# Mutating a nanobody against peptidylprolyl isomerase

The target, a peptidylprolyl isomerase: MGLTIEIVAPGDGKTYPRAGDIVSIHYVGTLEDGTQFDSSYDRGRPFQVELGVGAVIKGWEEGVLKLSKGEKAILTIPPNLAYGDEGVPSLIPPNALLKFEMQLLEIHRPVS

The starting nanobody binder, numbered sequentially along its chain: EVQLVESGGGVVQPGRSLRLSCAASGFTFSKYSMHWVRQAPGKGLEWIGNIFVSGYTDYNPSLKSLVTISRDDSTNTLYLQMNSLRAEDTAIYYCARQRKGFPVEYYQYYYFDSWGKGTLVTVSS

This is the structural model for those sequences.
């Protein structure tokens, strides 16, 4: 039972994020029954994600690395790559399979 | 125990600058994204910006020209530099630690797992 990625619209096929990058992502998160639990569109700005530092669930850490710039995809994330048997009180039930329709908009590679 | 302690607040004249500090303890500061949030009298919380583990910063677009966030991982200190202060910048200013493993920005109390008690900034003639 692993991460599944369904390409909705291809990206540039050349520019991929890596650990340490900060990416801009628009997304809609839904439970298996279609109930929306979060959306960057409702907040009116893309979510900024720092990769490789544990800031997001494992399914995002793994899945976003496989998207090229501009790519839109649906990630189906099993609970062991998301919130597990604990979930998130009042938001994500235990052992929830999550779907994220997301688009990778920008990749910012910090200068060290 | 995780602690975040803001300081540097006070009364300042309009047009002046002010630097706030947030002293962090009880966790590995260098491994967390850190945020500044403010609450003006009678208003809701307003996100100011954050600094990532890498040192990259992201700001509320309405405040971007007025603020700068920095961090010193060797002293476990988060900073907020504010310039050209206005009366509407009067607020309690909080530092907050970003929860790991949680991409949901929609529910703010799940997004931040630790908050300071805040420091009051009053911009007044």
């Amino acid at each position: 039972m692993g991460l599944t990625i369904e390409i909705v619209a291809p990206g540039d096929g050349k520019t991929y994020p890596r650990a340490g990058d900060i990416v801009s992502i628009h997304y809609v998160g839904t439970l298996e029954d279609g109930t929306q639990f979060d959306s960057s569109y409702d907040r009116g700005r893309p979510f900024q994600v720092e990769l490789g530092v544990g800031a997001v669930i494992k399914g995002w850490e793994e899945g976003v690395l496989k998207l090229s710039k501009g790519e839109k995809a649906i990630l189906t994330i099993p609970p062991n790559l998301a919130y597990g048997d604990e979930g998130v009180p009042s938001l994500i039930p235990p052992n929830a399979l999550l779907k994220f329709e997301m688009q990778l908009l920008e990749i910012h590679r910090p200068v060290s | 125990e995780v602690q975040l302690v803001e300081s540097g607040g006070g009364v300042v004249q309009p047009g002046r600058s002010l630097r706030l500090s947030c002293a962090a303890s009880g966790f590995t500061f260098s491994k967390y994204s850190m945020h500044w949030v403010r609450q003006a009298p009678g208003k809701g919380l307003e996100w100011i910006g954050n600094i990532f583990v890498s040192g990259y910063t992201d700001y509320n677009p309405s405040l971007k020209s007025l603020v700068t966030i920095s961090r010193d991982d060797s002293t476990n200190t988060l900073y907020l530099q504010m310039n050209s202060l206005r009366a509407e910048d009067t607020a309690i200013y909080y530092c907050a630690r970003q929860r790991k493993g949680f991409p949901v920005e929609y529910y703010q109390y799940y997004y931040f797992d630790s908050w300071g008690k805040g420091t009051l900034v009053t911009v007044s003639s």

Every structure and every effect on binding described here is computed, not measured.

## Design 1: V53H+Y110I

Q: Is V53H+Y110I predicted to harm or help the complex?

A: To harm it, severely. In the starting binder, V53 in CDR2 rests against target E50 and V53, and its backbone hydrogen-bonds to E50. Binder Y110 in CDR3 lies against target V88 and P89, bonding to the P89 backbone. The variant has no reliable modelled pose, so contacts cannot show which mutation is responsible.

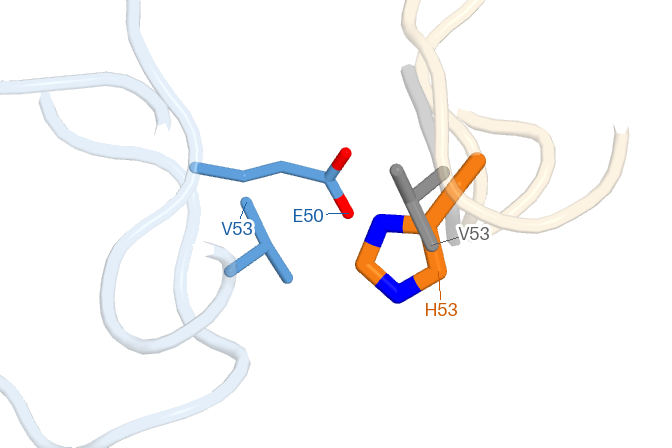
Binder V53H beside target E50 and V53, with the old side chain gray, the new one orange and target residues blue. Here and below, any dashes link polar atoms that lie close in one sampled model; the text follows the consensus of the predictions, so the two can differ.

## Design 2: Y106R+Y110E

Q: Is the Y106R+Y110E variant expected to lose affinity?

A: Yes, predicted affinity falls below that of the start. Binder position 106 trades a glancing contact with target D38 and R43 for an equally faint one with S90 and L91. Binder E110 gives up the tyrosine's hold on target V88 and P89. Elsewhere, binder G101 and F102 gain backbone hydrogen bonds, but F102 stops packing against target Y83 and V88, and binder S54 loses a bond to target E50. These losses may outweigh the gains.

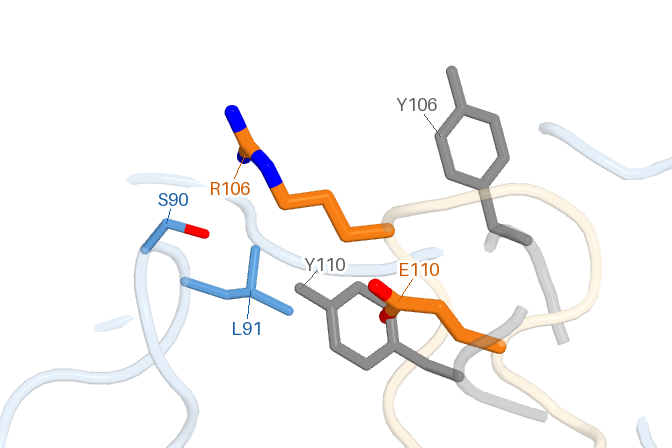
Y106R+Y110E near target S90 and L91, with the old binder laid onto the new pose.

## Design 3: S54K+E105K

Q: Briefly: S54K+E105K and predicted binding?

A: Greatly impaired. At the start, binder S54 hydrogen-bonds to target E50, and binder E105 forms a salt bridge with target R43. Lysine at 105 could repel that arginine, though there is no dependable pose to confirm it.

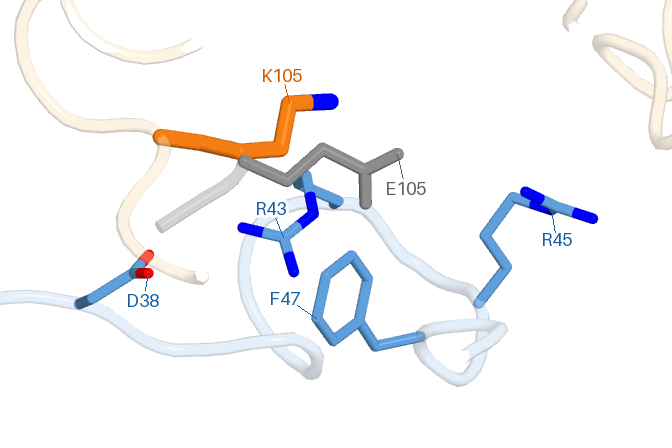
Binder E105K with target D38, R43, R45 and F47.

## Design 4: S54K+Q98I

Q: If the S54K+Q98I variant were made, would it lose grip on the target?

A: Yes, its grip is predicted to loosen sharply. Binder Q98 only brushes target A55, whereas binder S54 bonds to target E50 through both backbone and side chain and sits against P110. Two poor results with S54K hint that lysine is too long here despite its complementary charge, but neither isolates it or gives a trustworthy pose.

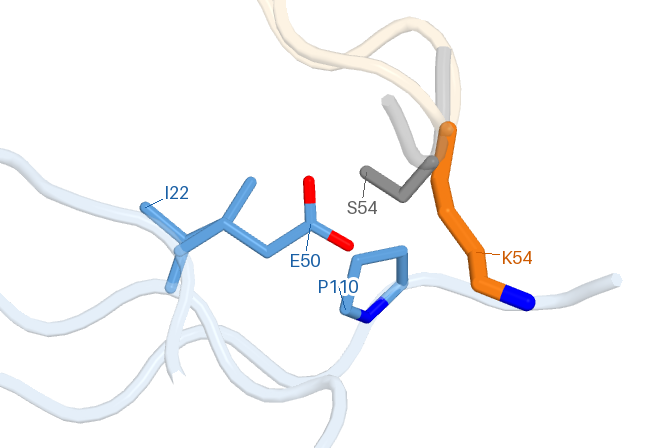
Binder S54K with target I22, E50 and P110.

## Design 5: S54H+E105F

Q: Does S54H+E105F weaken or strengthen the modelled association?

A: It weakens it greatly. Rings replace the binder serine that bonds to target E50 and the binder glutamate that pairs with target R43. Their bulk may be hard to accommodate, although the variant cannot be placed with confidence.

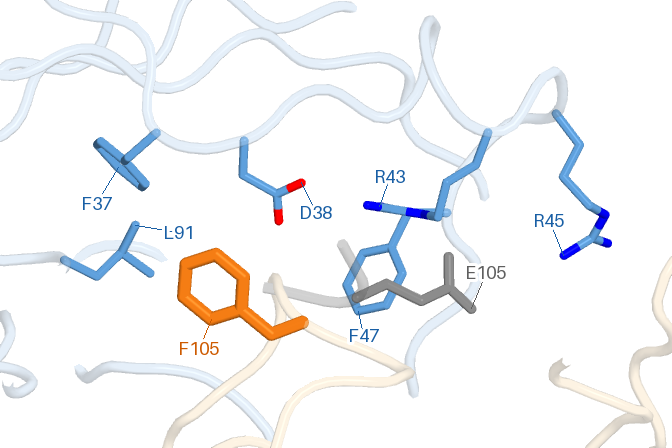
Binder E105F with target F37, D38, R43, R45, F47 and L91.

## Design 6: F52L+Y56F

Q: Is F52L+Y56F harmful or helpful to the predicted complex?

A: Very harmful. In the binder's CDR2, F52 covers target I22, Q48 and E50, while binder Y56 meets target I22 and H108. Leucine removes a broad aromatic face, whereas phenylalanine removes only a hydroxyl. That makes F52L the likelier culprit, though no reliable pose is available to check.

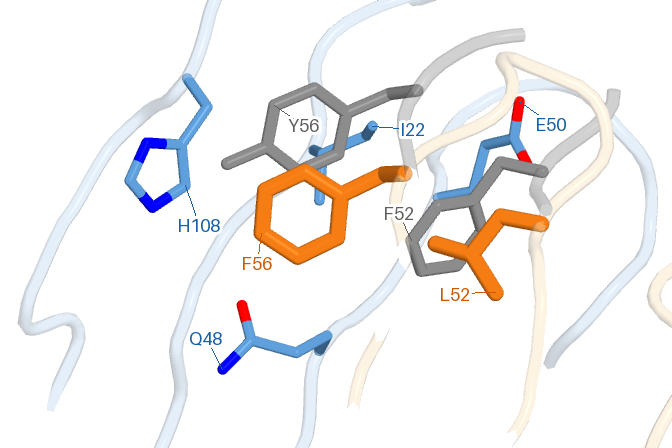
Binder F52L+Y56F with target I22, Q48, E50 and H108.

## Design 7: G101V+Y106L

Q: Does the G101V+Y106L variant lose predicted affinity?

A: Yes, a great deal, and its pose becomes uncertain. Binder G101 makes backbone-to-backbone hydrogen bonds with target G54 and A55, while binder Y106 hardly reaches the target. Valine branches right beside the backbone and may distort that close pairing.

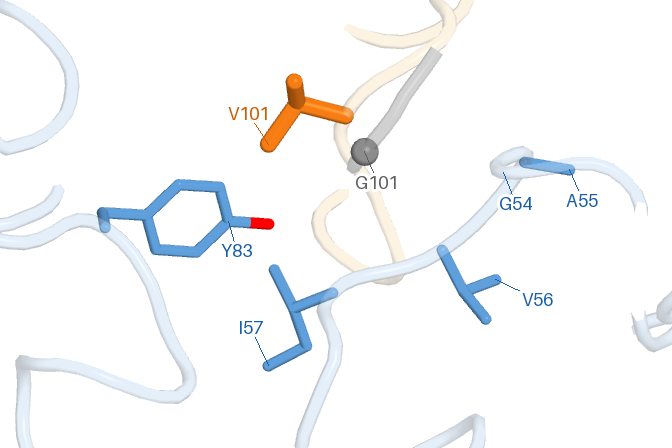
Binder G101V with target G54, A55, V56, I57 and Y83.

## Design 8: V53Y+V104D

Q: Would a binder carrying V53Y+V104D lose its grip?

A: Yes, a much looser grip is expected. Binder V104 sits against target F37 and D38, so aspartate would put a negative charge beside both an aromatic ring and another acid. Tyrosine at binder 53 adds bulk near target E50. Either could hurt, and no convincing pose emerges to tell them apart.

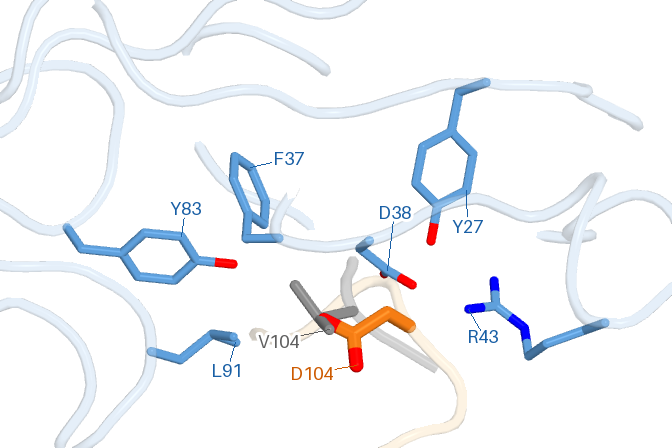
Binder V104D with target Y27, F37, D38, R43, Y83 and L91.

## Design 9: G101V+V104I

Q: Does G101V+V104I weaken or strengthen the computed association?

A: It weakens it severely, leaving no dependable pose. Isoleucine adds just one carbon at binder 104, beside target F37 and D38. Suspicion falls more on G101V, shared with Design 7, although it is never tested alone. The starting nanobody is still the best design so far.

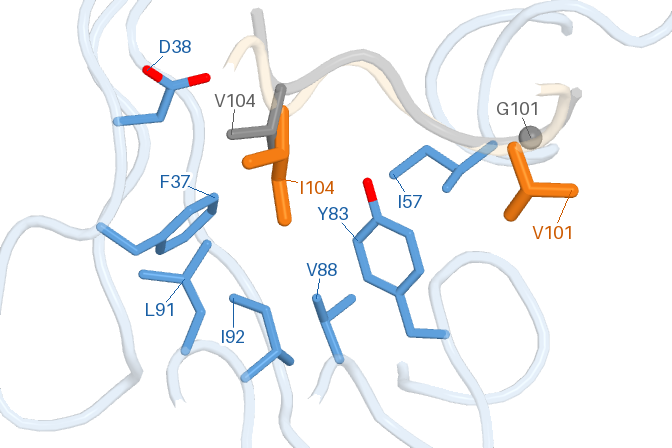
Binder G101V+V104I with target F37, D38, I57, Y83, V88, L91 and I92.

## Design 10: P103V+Y111F

Q: Is P103V+Y111F predicted to harm or help the complex?

A: To help it. Binder P103 occupies a hydrophobic pocket lined by target F47, I57 and W60, with a backbone hydrogen bond to Y27. Valine keeps these contacts, reaches target V56 and F100, and adds a backbone bond to Y83. Binder 111 leans on target F47 with either ring.

Better pocket filling is the likely explanation, though the mutations are not tested separately. Both carry forward into the new best design so far.

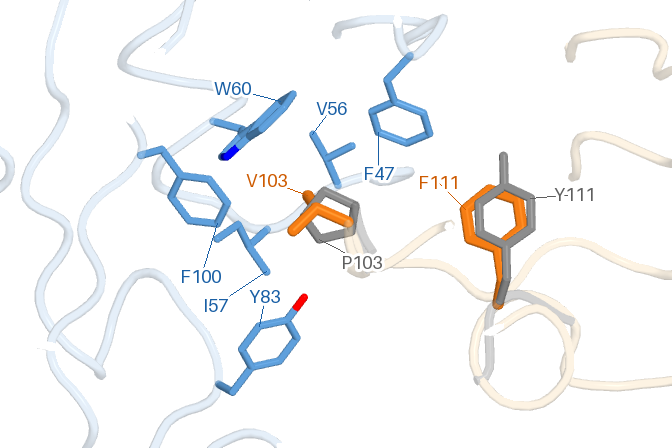
Binder P103V+Y111F with target F47, V56, I57, W60, Y83 and F100.

## Design 11: R99V+Y107V

Q: Is the R99V+Y107V variant expected to lose affinity?

A: Yes, predicted affinity drops far below that of Design 10. Binder Y107 rests on target L91, and the shorter valine finds no lasting contact. Binder 99 only grazes target A55 before and after. One lost contact hardly explains so large a drop, so the original residues may also support the shape of CDR3.

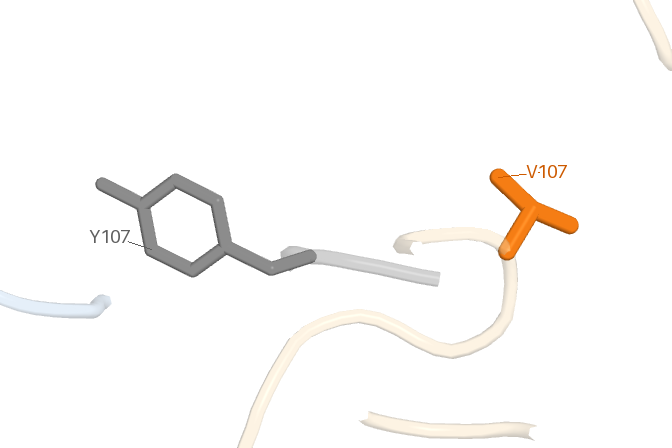
Y107V, with the old binder laid onto the new pose and no target residue close enough to draw.

## Design 12: V104L+Y110L

Q: Briefly: V104L+Y110L and predicted binding?

A: Improved over Design 10. Binder L104 keeps target F37 and D38 and reaches V88 in place of L91. Binder L110 loses the tyrosine's bond to target P89 and only skims V88 and L91. Meanwhile, binder Y107 gains a hydrogen bond to the target F37 backbone, and binder E105 loses its backbone bond to target D38.

The longer side chain at 104 may take over the packing that 110 gives up. This becomes the best design so far.

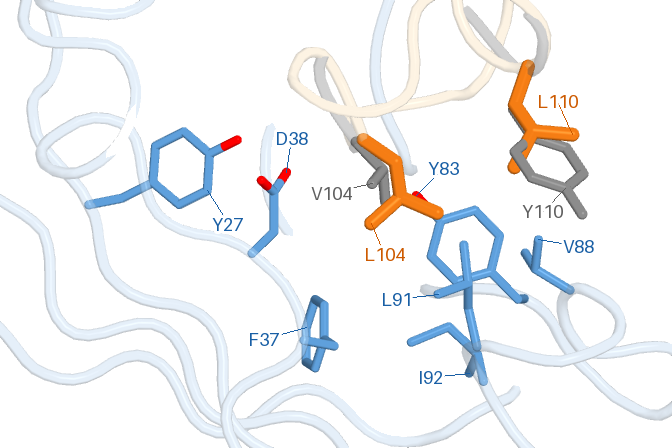
Binder V104L+Y110L with target Y27, F37, D38, Y83, V88, L91 and I92.

## Design 13: V53H+E105D

Q: If the V53H+E105D variant were made, would it lose grip?

A: Yes, its predicted grip is far looser than Design 12's. Binder H53 gains a hydrogen bond to target E50, but neighboring binder S54 loses both of its bonds to that residue. The shorter binder D105 loses the salt bridge with target R43 and the packing on F47, and binder V103 also leaves F47. Histidine may displace a useful network, or aspartate may leave a charge poorly paired near target D38.

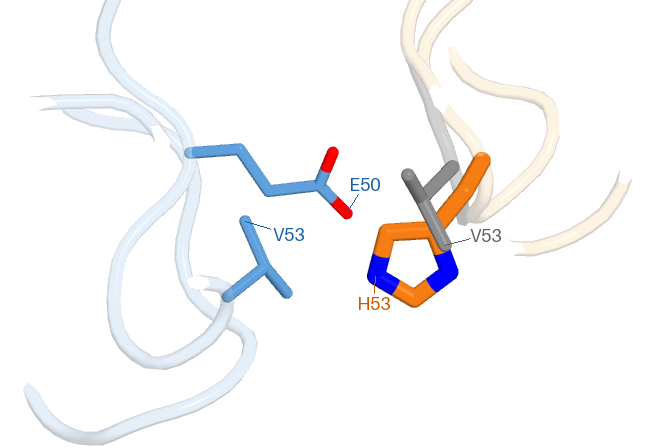
Binder V53H with target E50 and V53.

## Design 14: V53T+V103I

Q: Does V53T+V103I weaken or strengthen the modelled association?

A: Neither, to any clear degree. Binder T53 adds a hydrogen bond to target E50 but loses contact with target V53. Binder I103 adds packing on target Y27 and F100 while giving up the backbone bond to Y27. The trades may cancel, and Design 12 remains the best design so far.

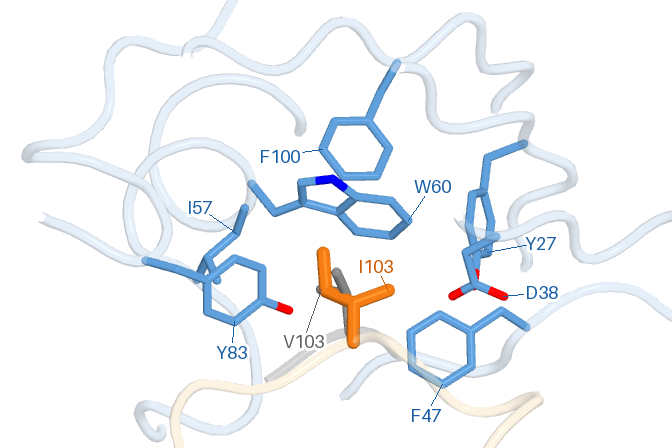
Binder V103I with target Y27, D38, F47, I57, W60, Y83 and F100.

## Design 15: Y56F+G101D

Q: Is Y56F+G101D harmful or helpful to the predicted complex?

A: Neither; it is roughly neutral and is not carried forward. Binder F56 still meets target I22 and H108, and binder D101 keeps the backbone bonds to target G54 and A55. Position 101 can therefore take a side chain, suggesting that any trouble with valine lies in its branching. The tolerance of Y56F also points further toward F52L in Design 6.

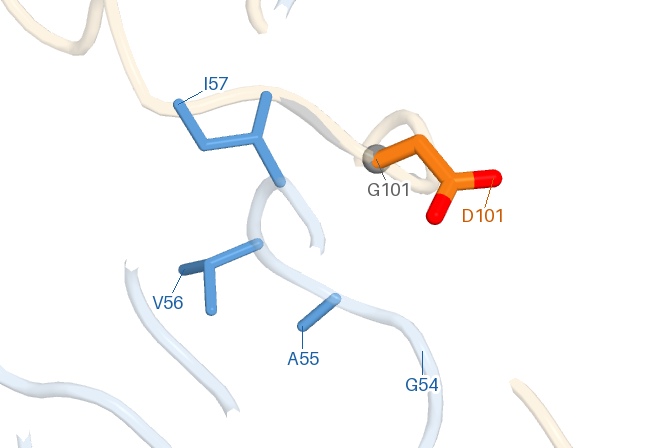
Binder G101D with target G54, A55, V56 and I57.

## Design 16: E105P+F111Y

Q: Does the E105P+F111Y variant lose predicted affinity?

A: No, it is predicted to gain affinity over Design 12. Binder P105 gives up the salt bridge with target R43 but stays against F47, as does the restored binder Y111. Binder Y106 now settles onto target Y27 and S40, and binder Y107 onto target D38. Proline restricts the backbone and may hold the loop in a shape that presents these tyrosines well, though its effect is not isolated. Both mutations are kept.

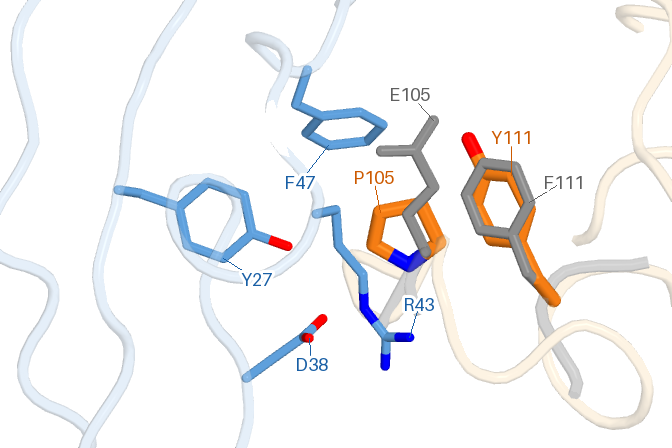
Binder E105P+F111Y with target Y27, D38, R43 and F47.

## The final design: P103V+V104L+E105P+Y110L

Design 16 is the best overall, with a confidently modelled interface and far better predicted binding than the start.

Its sequence: EVQLVESGGGVVQPGRSLRLSCAASGFTFSKYSMHWVRQAPGKGLEWIGNIFVSGYTDYNPSLKSLVTISRDDSTNTLYLQMNSLRAEDTAIYYCARQRKGFVLPYYQYLYFDSWGKGTLVTVSS

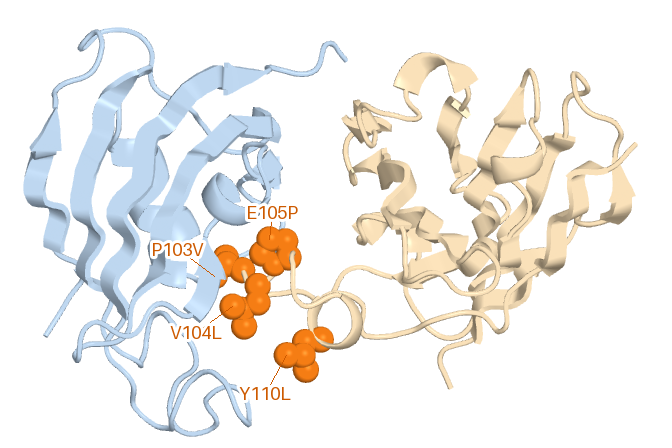
The whole final complex, with the target pale blue, the binder pale orange and side chains that differ from the start as orange spheres.

## What this target wants from a binder

The predictions favor a hydrophobic CDR3 tip. Valine or isoleucine at binder 103 fills the pocket of target V56, I57, W60 and F100. Leucine at binder 104 spans target F37, D38 and V88, and proline at binder 105 meets target F47 without needing a salt bridge. Binder 101, as glycine or aspartate, and F102 pair with the target backbone at G54 and A55. Aromatic rings at binder 106, 107 and 111 add packing, while Y110 can give way to leucine, at least alongside L104.

In CDR2, the predictions favor aromatic residues at binder 52 and 56 over target I22, with valine or threonine at binder 53 and serine at 54 to hold target E50. Binder W47 and D58 engage target R45 but are never varied.

The mutations to avoid, on predicted binding, are bulky residues at binder 53 or 54, leucine at 52, valine at 101, aspartate at 104, lysine, phenylalanine or aspartate at 105, and the pairs Y106R+Y110E and R99V+Y107V. Because every design changes two positions, each single-position preference remains an inference.